# Side-chain substitutions in a minibinder against calcium binding protein 39

The surface that this minibinder covers on calcium binding protein 39 is largely helical, a patch of aromatic and aliphatic side chains accompanied by basic and polar ones. All structures and outcomes described here are computed, and none rests on a binding measurement.

Target sequence: MPFPFGKSHKSPADIVKNLKESMAVLEKQDISDKKAEKATEEVSKNLVAMKEILYGTNEKEPQTEAVAQLAQELYNSGLLSTLVADLQLIDFEVRKLIFHVLYILK

Starting binder, 86 residues: SQEEAMHLAFDMLADAARSNKAEKRRRIIEEHVGKMTLDQQRGALRVAIAAVERFLEVVGQEQSIEGAESMLATLRELARRVGVPQ

A model of the two together, with the target as the first chain:
């Protein structure tokens, strides 16, 4: 699928916002299977993006500024409270990343 | 090493966090610790305690802190047994 022009990587703020919204959808009762599947896919995609910011990829190194922004967005948004309440719903690798971020912060 | 201590700590915490039951989380933590040498236990537990303490600071008095407090109590008990300062 062609993407919009420009190299629009998700910012830490967008990742956090999207995760909060997608987790809220998954916590709802009585949603359609299609909406649940889409929300699950969005959660997974944003968790991968978060992991890539924290650890980098083969093509790019972790950027200190992006790591710091991600930490600040997690802190400010209340997403950590949501993720802790539903830790069993998120991927093991992202749980590791969350504790890593908490430890490194200060 | 600090890098090893972080790796062991975060594996243990992430694994324990998959359960919403305090007894299960305690058993998972004890299983991880049981596979470590004494030096590894001291390093990993110090890092894990720091991470959970910061988690509690961020979350505050939210409904989910009971699980984190229970996990912290387990980690501190094990750390005390191996001589990690509280």
């Amino acid at each position: 699928m062609p993407f919009p022009f420009g190299k629009s990587h998700k910012s830490p703020a967008d990742i956090v916002k999207n995760l909060k919204e997608s987790m809220a959808v998954l916590e709802k009762q009585d949603i359609s299977d299609k909406k649940a599947e889409k929300a699950t896919e969005e959660v997974s995609k944003n968790l991968v993006a978060m992991k890539e910011i924290l650890y980098g990829t083969n093509e790019k190194e972790p950027q200190t500024e992006a790591v710091a922004q991600l930490a600040q967005e997690l802190y400010n948004s209340g997403l950590l409270s949501t993720l802790v309440a539903d830790l069993q719903l998120i991927d093991f690798e992202v749980r590791k990343l969350i504790f890593h971020v908490l430890y490194i912060l200060k | 090493s600090q890098e090893e201590a972080m790796h062991l700590a975060f594996d243990m915490l992430a694994d324990a966090a998959r359960s919403n039951k305090a007894e299960k989380r305690r058993r998972i933590i004890e299983e991880h610790v049981g596979k470590m040498t004494l030096d590894q236990q001291r390093g990993a537990l110090r890092v894990a305690i720091a991470a959970v303490e910061r988690f509690l600071e961020v979350v505050g008095q939210e409904q989910s802190i009971e699980g984190a407090e229970s996990m912290l109590a387990t980690l501190r008990e094990l750390a005390r047994r191996v001589g990690v300062p509280q």

The binder presents two helices to the target. On helix 1, Q2, M6, F10, L13, A14 and A17 follow the target surface from Y103 past F99 to L87, while D11 forms a salt bridge with target K96. On helix 3, V47 and A50 meet target Y103, and R54, F55 and V58 cover a region that includes target L102, V84 and L80. Each candidate is made from the running best, initially the starting design, and ranked against it.

1. D15V+N20L ranks far lower than the starting design. Binder D15 on helix 1 only grazes target F92, and N20 in the following loop is just as marginal at target Q88. With both made hydrophobic, the binder cannot be placed reliably. Such slight contacts do not explain the loss, and neither substitution can be singled out.

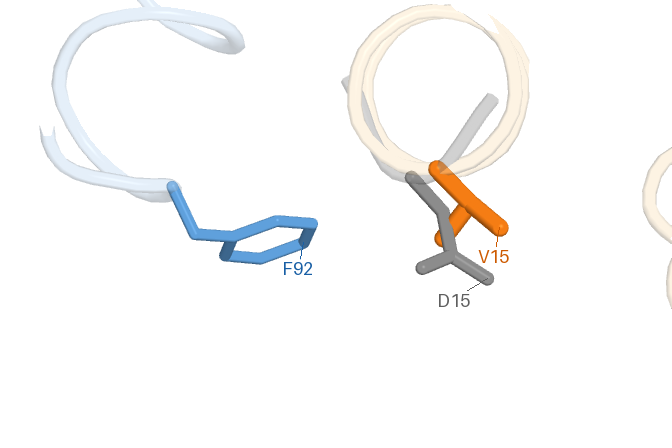
D15V near target F92, with the variant laid onto the earlier pose; the old side chain is gray, the new one orange and target residues blue. Dashes in these pictures mark polar contacts in a single prediction; a bond that most other predictions lack is treated as absent in the text.

2. R18M leaves the ranking about where it was. The arginine on helix 1 brushes target Q88 and R95, whereas methionine rests against R95. Binder M6 also gains contact with target Y55, and binder A50 with target K106. The extra packing brings no clear predicted gain, and the substitution is not kept.

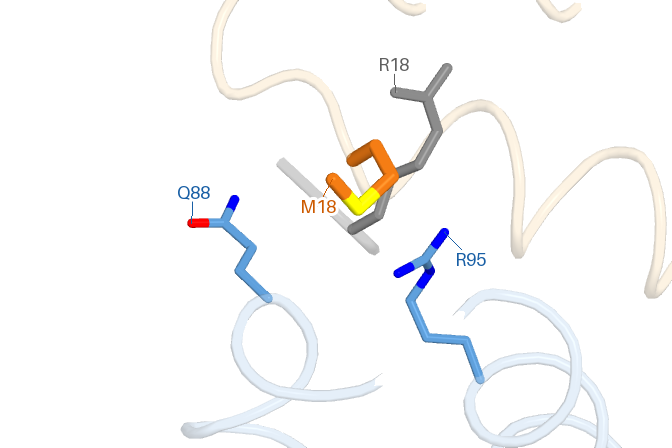
R18M beside target Q88 and R95.

3. L13W produces a large predicted loss. Leucine at this helix 1 position lies against target F99, in the middle of the interface, and the tryptophan variant has no dependable bound arrangement. The double ring is probably too bulky for the space that leucine occupies.

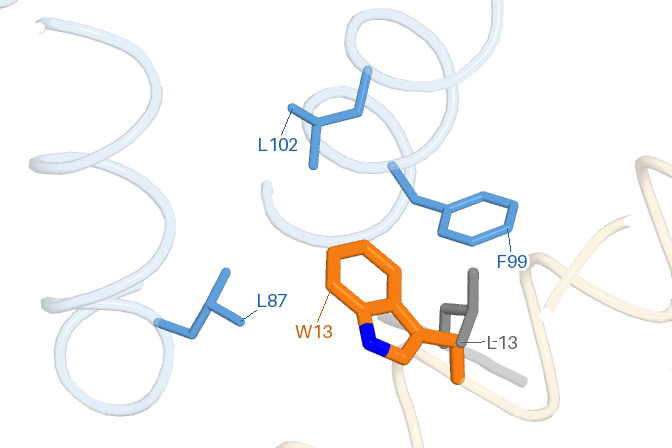
L13W with target L87, F99 and L102.

4. A14G+N20W ranks level with the running best and is not carried forward. Glycine gives up the packing of binder A14 against target F92, R95 and K96, but retains the backbone hydrogen bond to R95. The loop tryptophan settles on target Q88, and binder F55 reaches target F99. Lost and gained contacts may offset each other, or both may matter little.

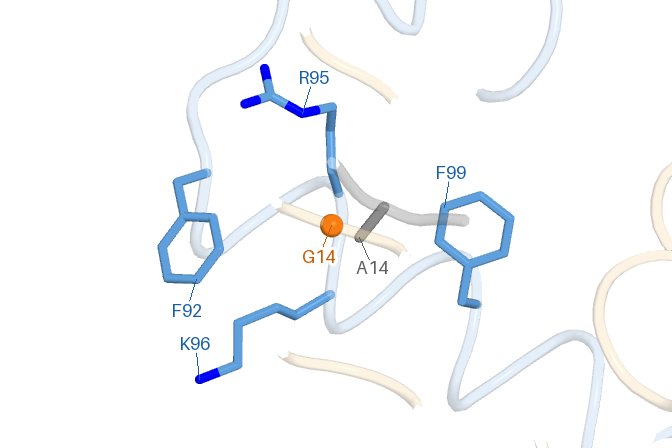
A14G among target F92, R95, K96 and F99.

5. With F10N+A14F, predicted affinity falls sharply. Binder F10 ordinarily lies across target F99, H100 and Y103, while A14, one turn along helix 1, sits close against target F92, R95 and K96. No trustworthy complex emerges for the variant. Crowding at position 14 is a plausible cause, although the loss of the ring at position 10 may contribute.

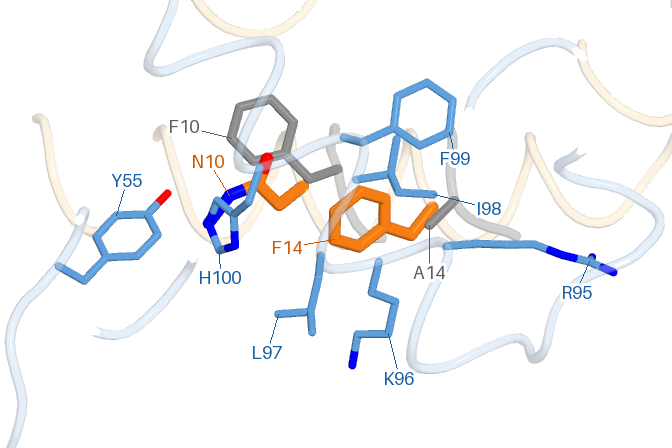
F10N+A14F with nearby target residues, including Y55, R95, K96, F99 and H100.

6. V47W ranks far worse. The compact valine on helix 3 contacts target Y103, a ring that binder M6, F10 and A50 also lean on. Tryptophan leaves the binding geometry uncertain, which suggests that this shared site has little room for a much larger side chain.

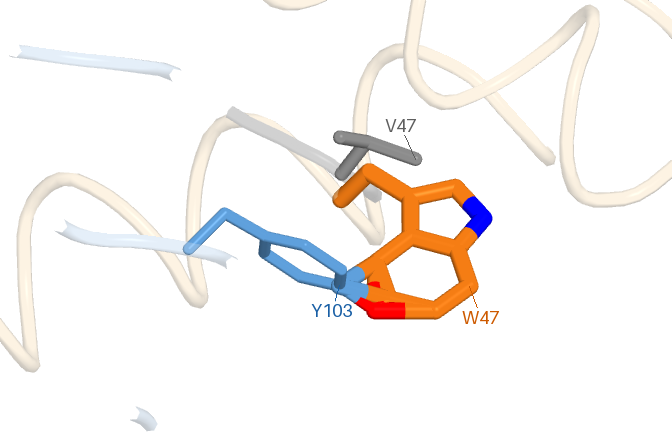
V47W next to target Y103.

7. R54M is predicted to weaken binding greatly. Binder R54 on helix 3 lies against target L102, presumably through the hydrocarbon part of its side chain. Methionine could in principle offer similar packing, yet the variant finds no convincing position on the target. The contact with L102 alone does not account for this.

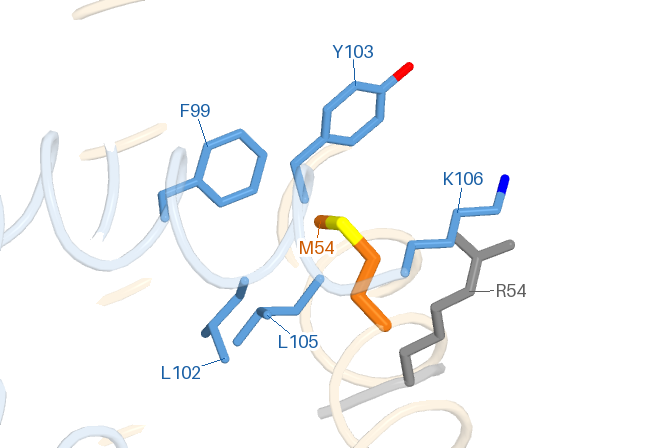
R54M with target F99, L102, Y103, L105 and K106.

8. V47M+R54L also ranks far lower. The pair alters two helix 3 contacts together, those with target Y103 and L102, and the modelled complex becomes unreliable. Each position has already proved sensitive to a different substitution, so either change could be responsible.

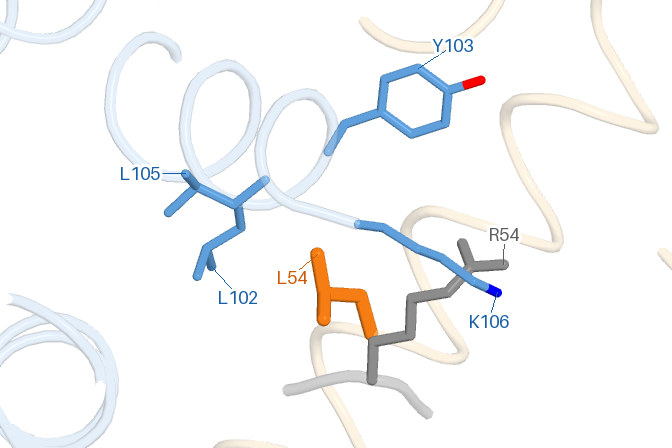
R54L facing target L102, Y103, L105 and K106.

9. F10S ranks about the same as the running best. Serine makes no lasting contact with the target, where phenylalanine meets F99, H100 and Y103, and the binder adopts a different pose. The unchanged rank therefore does not show that the ring is dispensable in the original arrangement. F10 is retained.

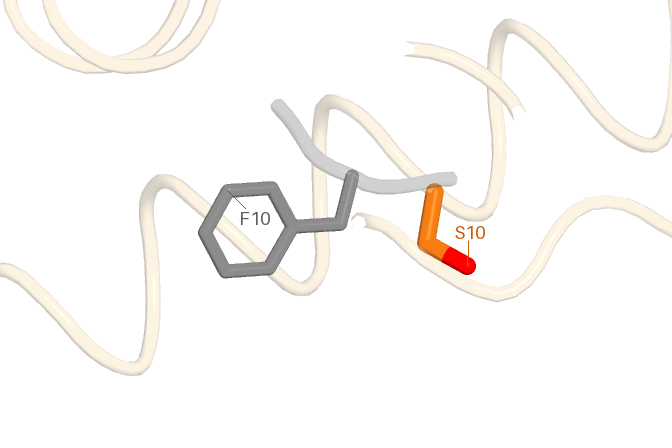
F10S, with the old binder laid onto the new pose and no target residue close enough to draw.

10. F10Y brings a steep fall in predicted affinity. Tyrosine adds only a hydroxyl to the ring that meets target F99, H100 and Y103, yet no well-defined complex remains. The hydroxyl may clash or be buried without a hydrogen-bond partner, a difficulty that the much smaller serine could escape in its altered pose.

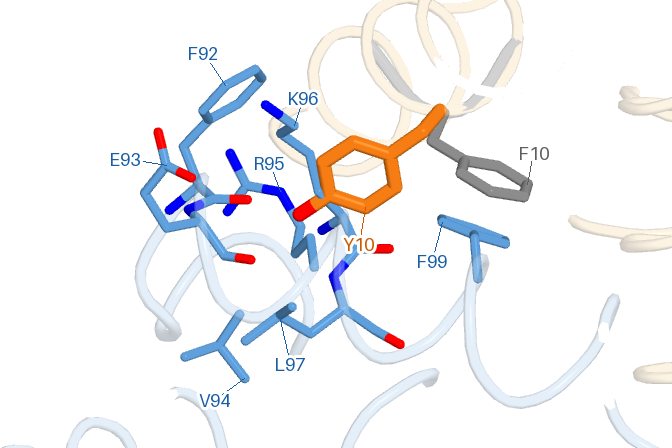
F10Y laid onto the earlier pose, with target residues including F92, R95, K96 and F99.

11. V58Q ranks lower. Valine near the end of helix 3 makes nonpolar contact with target Y75 and L80, and with glutamine the placement of the binder is in doubt. A longer side chain ending in a polar amide seems poorly matched to this hydrophobic spot.

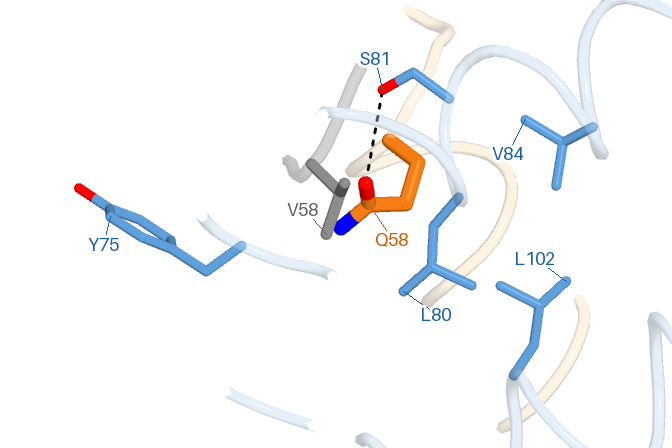
V58Q among target Y75, L80, S81, V84 and L102.

12. R18K has no appreciable effect on rank. Lysine preserves the positive charge and only skims target R95, much as arginine does. Elsewhere, binder M6 picks up target Y55 and binder V58 forms a backbone hydrogen bond to target S81, but the running best is unchanged.

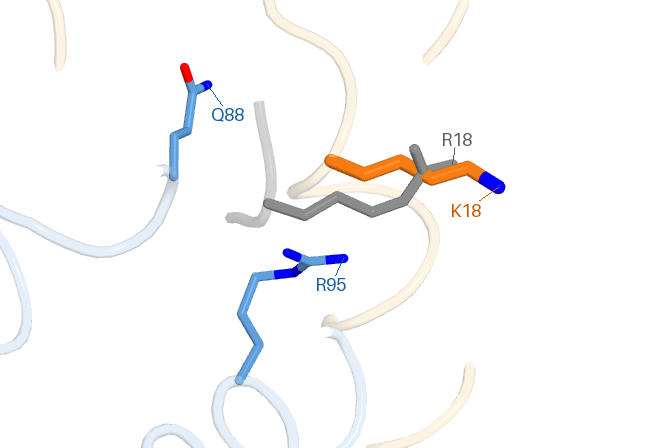
R18K near target Q88 and R95.

13. Predicted affinity holds roughly steady with R18Y. The tyrosine lies against target R95, while binder M6 loses contact with target H100. As with methionine, closer packing from position 18 yields no evident advantage, and the starting design remains the running best.

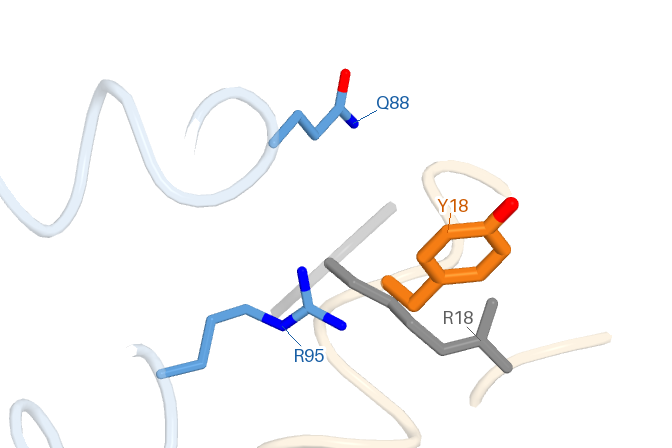
R18Y alongside target Q88 and R95.

14. A17F ranks higher and becomes the running best. Alanine near the end of helix 1 already contacts target L87 and F99, and phenylalanine keeps the same partners. The larger side chain probably fills the space over these hydrophobic residues more completely and buries more of their surface. The predicted gain comes even though binder M6 no longer rests on target H100.

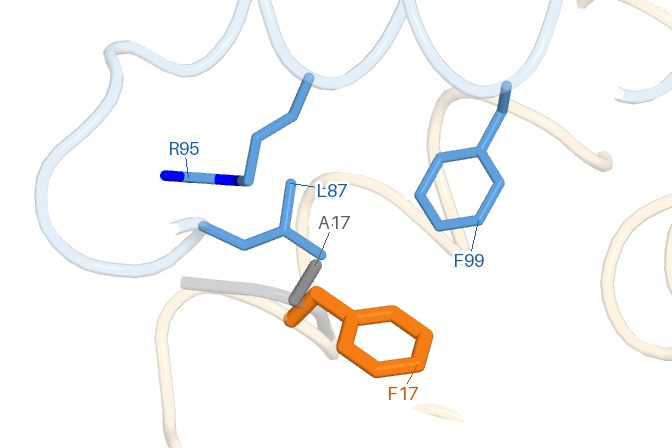
A17F with target L87, R95 and F99.

15. Predicted affinity rises with R18E+V59A, and both substitutions join A17F in the running best. Glutamate, like arginine, makes only glancing contact with target Q88 and R95. Alanine at loop position 59 largely withdraws from target V84, which binder V58 now contacts. A negative charge near R95 may help, consistent with the lack of effect from methionine, lysine and tyrosine, but the repacking around V84 could equally be the cause.

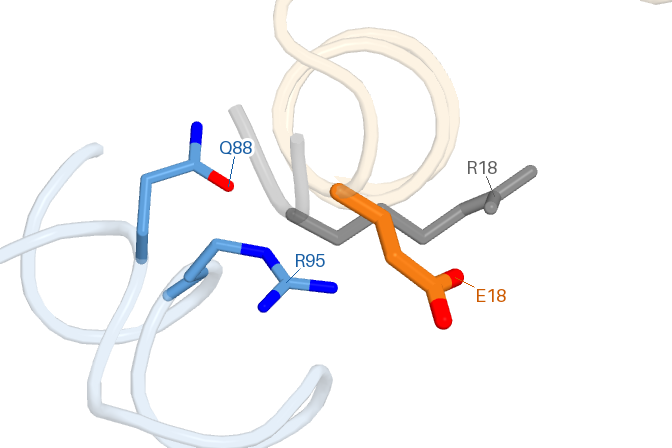
R18E beside target Q88 and R95.

16. R54V ranks on a par with the running best and is not adopted. Valine maintains the contacts with target L102 and K106 that arginine makes in this design. Binder E53 gains a salt bridge to K106, and binder M6 regains target H100. Arginine is thus not essential here; the contrast with R54M may reflect side-chain shape or the support of the substitutions acquired since.

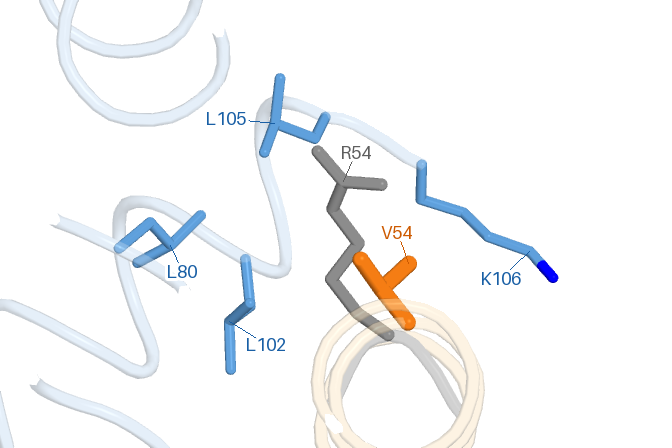
R54V with target L80, L102, L105 and K106.

17. D11Q+A51L makes little difference to the ranking. Glutamine on helix 1 trades the salt bridge with target K96 for a hydrogen bond and adds contact with target F92. Leucine on helix 3 engages target F99, L102 and Y103, a group that alanine hardly reaches. Against this, binder A14 loses its packing with target R95 and K96, and binder V58 its hydrogen bond to target S81. The effects may cancel, and the pair is set aside.

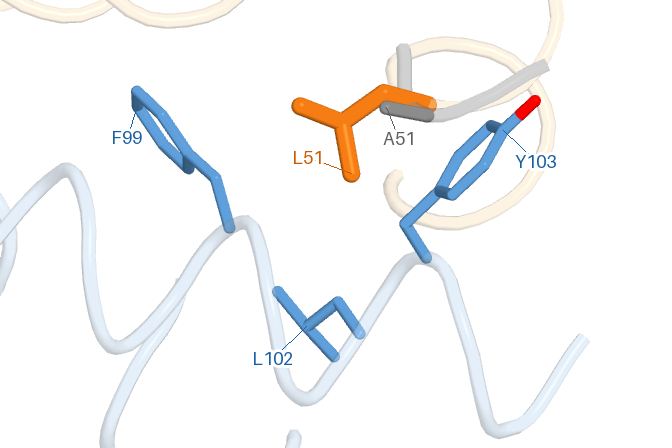
A51L facing target F99, L102 and Y103.

18. G67I gives a predicted gain and is kept. Glycine on helix 4 has no persistent contact with the target, and isoleucine only just reaches target Q88, while binder D11 gains contact with target F92. These small changes explain little. Isoleucine may instead steady the binder itself, since glycine is unfavorable in helices and offers no side chain for packing.

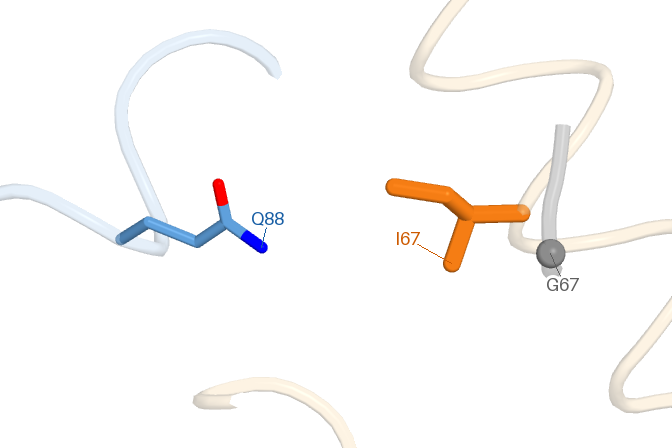
G67I near target Q88.

The best design overall is candidate 18, which carries A17F+R18E+V59A+G67I. It ranks far higher than the starting design, and its interface is predicted with confidence.

Final binder: SQEEAMHLAFDMLADAFESNKAEKRRRIIEEHVGKMTLDQQRGALRVAIAAVERFLEVAGQEQSIEIAESMLATLRELARRVGVPQ

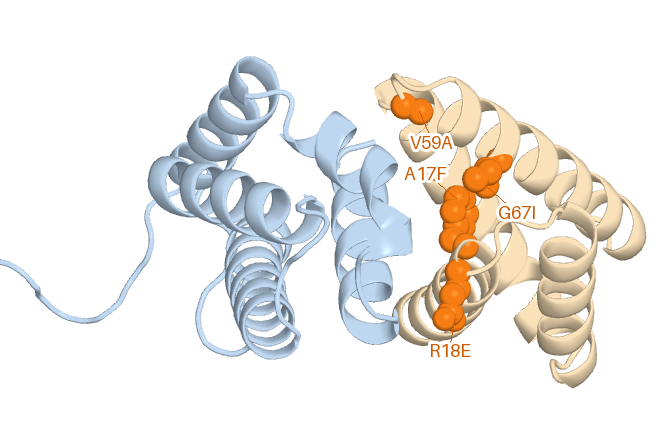
The whole final complex, with the target pale blue, the binder pale orange and the side chains that differ from the start as orange spheres.

The predictions favor a binder that covers target L87, F99, L102 and Y103 with closely fitted nonpolar side chains. On helix 1 this means phenylalanine at position 10 for the original pose, leucine at 13, probably a small residue at 14, and phenylalanine at 17, where added bulk improves the rank by itself. On helix 3, valines suit positions 47 and 58, and F55 spans target V84, L87, F99 and L102. Position 54 is served by arginine or, in the improved background, valine.

Around this center, the favored design sets acidic residues against the target's basic ones. In the final model, binder D11 forms a salt bridge with target K96 and binder E18 with target R95, although no candidate isolates the value of either, or that of alanine at 59. Isoleucine is preferred to glycine at binder position 67, at the edge of the interface. The predictions disfavor tryptophan at 13 or 47, tyrosine at 10, methionine at 54 and glutamine at 58, as well as the hydrophobic pair D15V+N20L. Additional contacts often leave the rank unchanged, so the fit of each side chain appears to matter more than how much of the target it touches.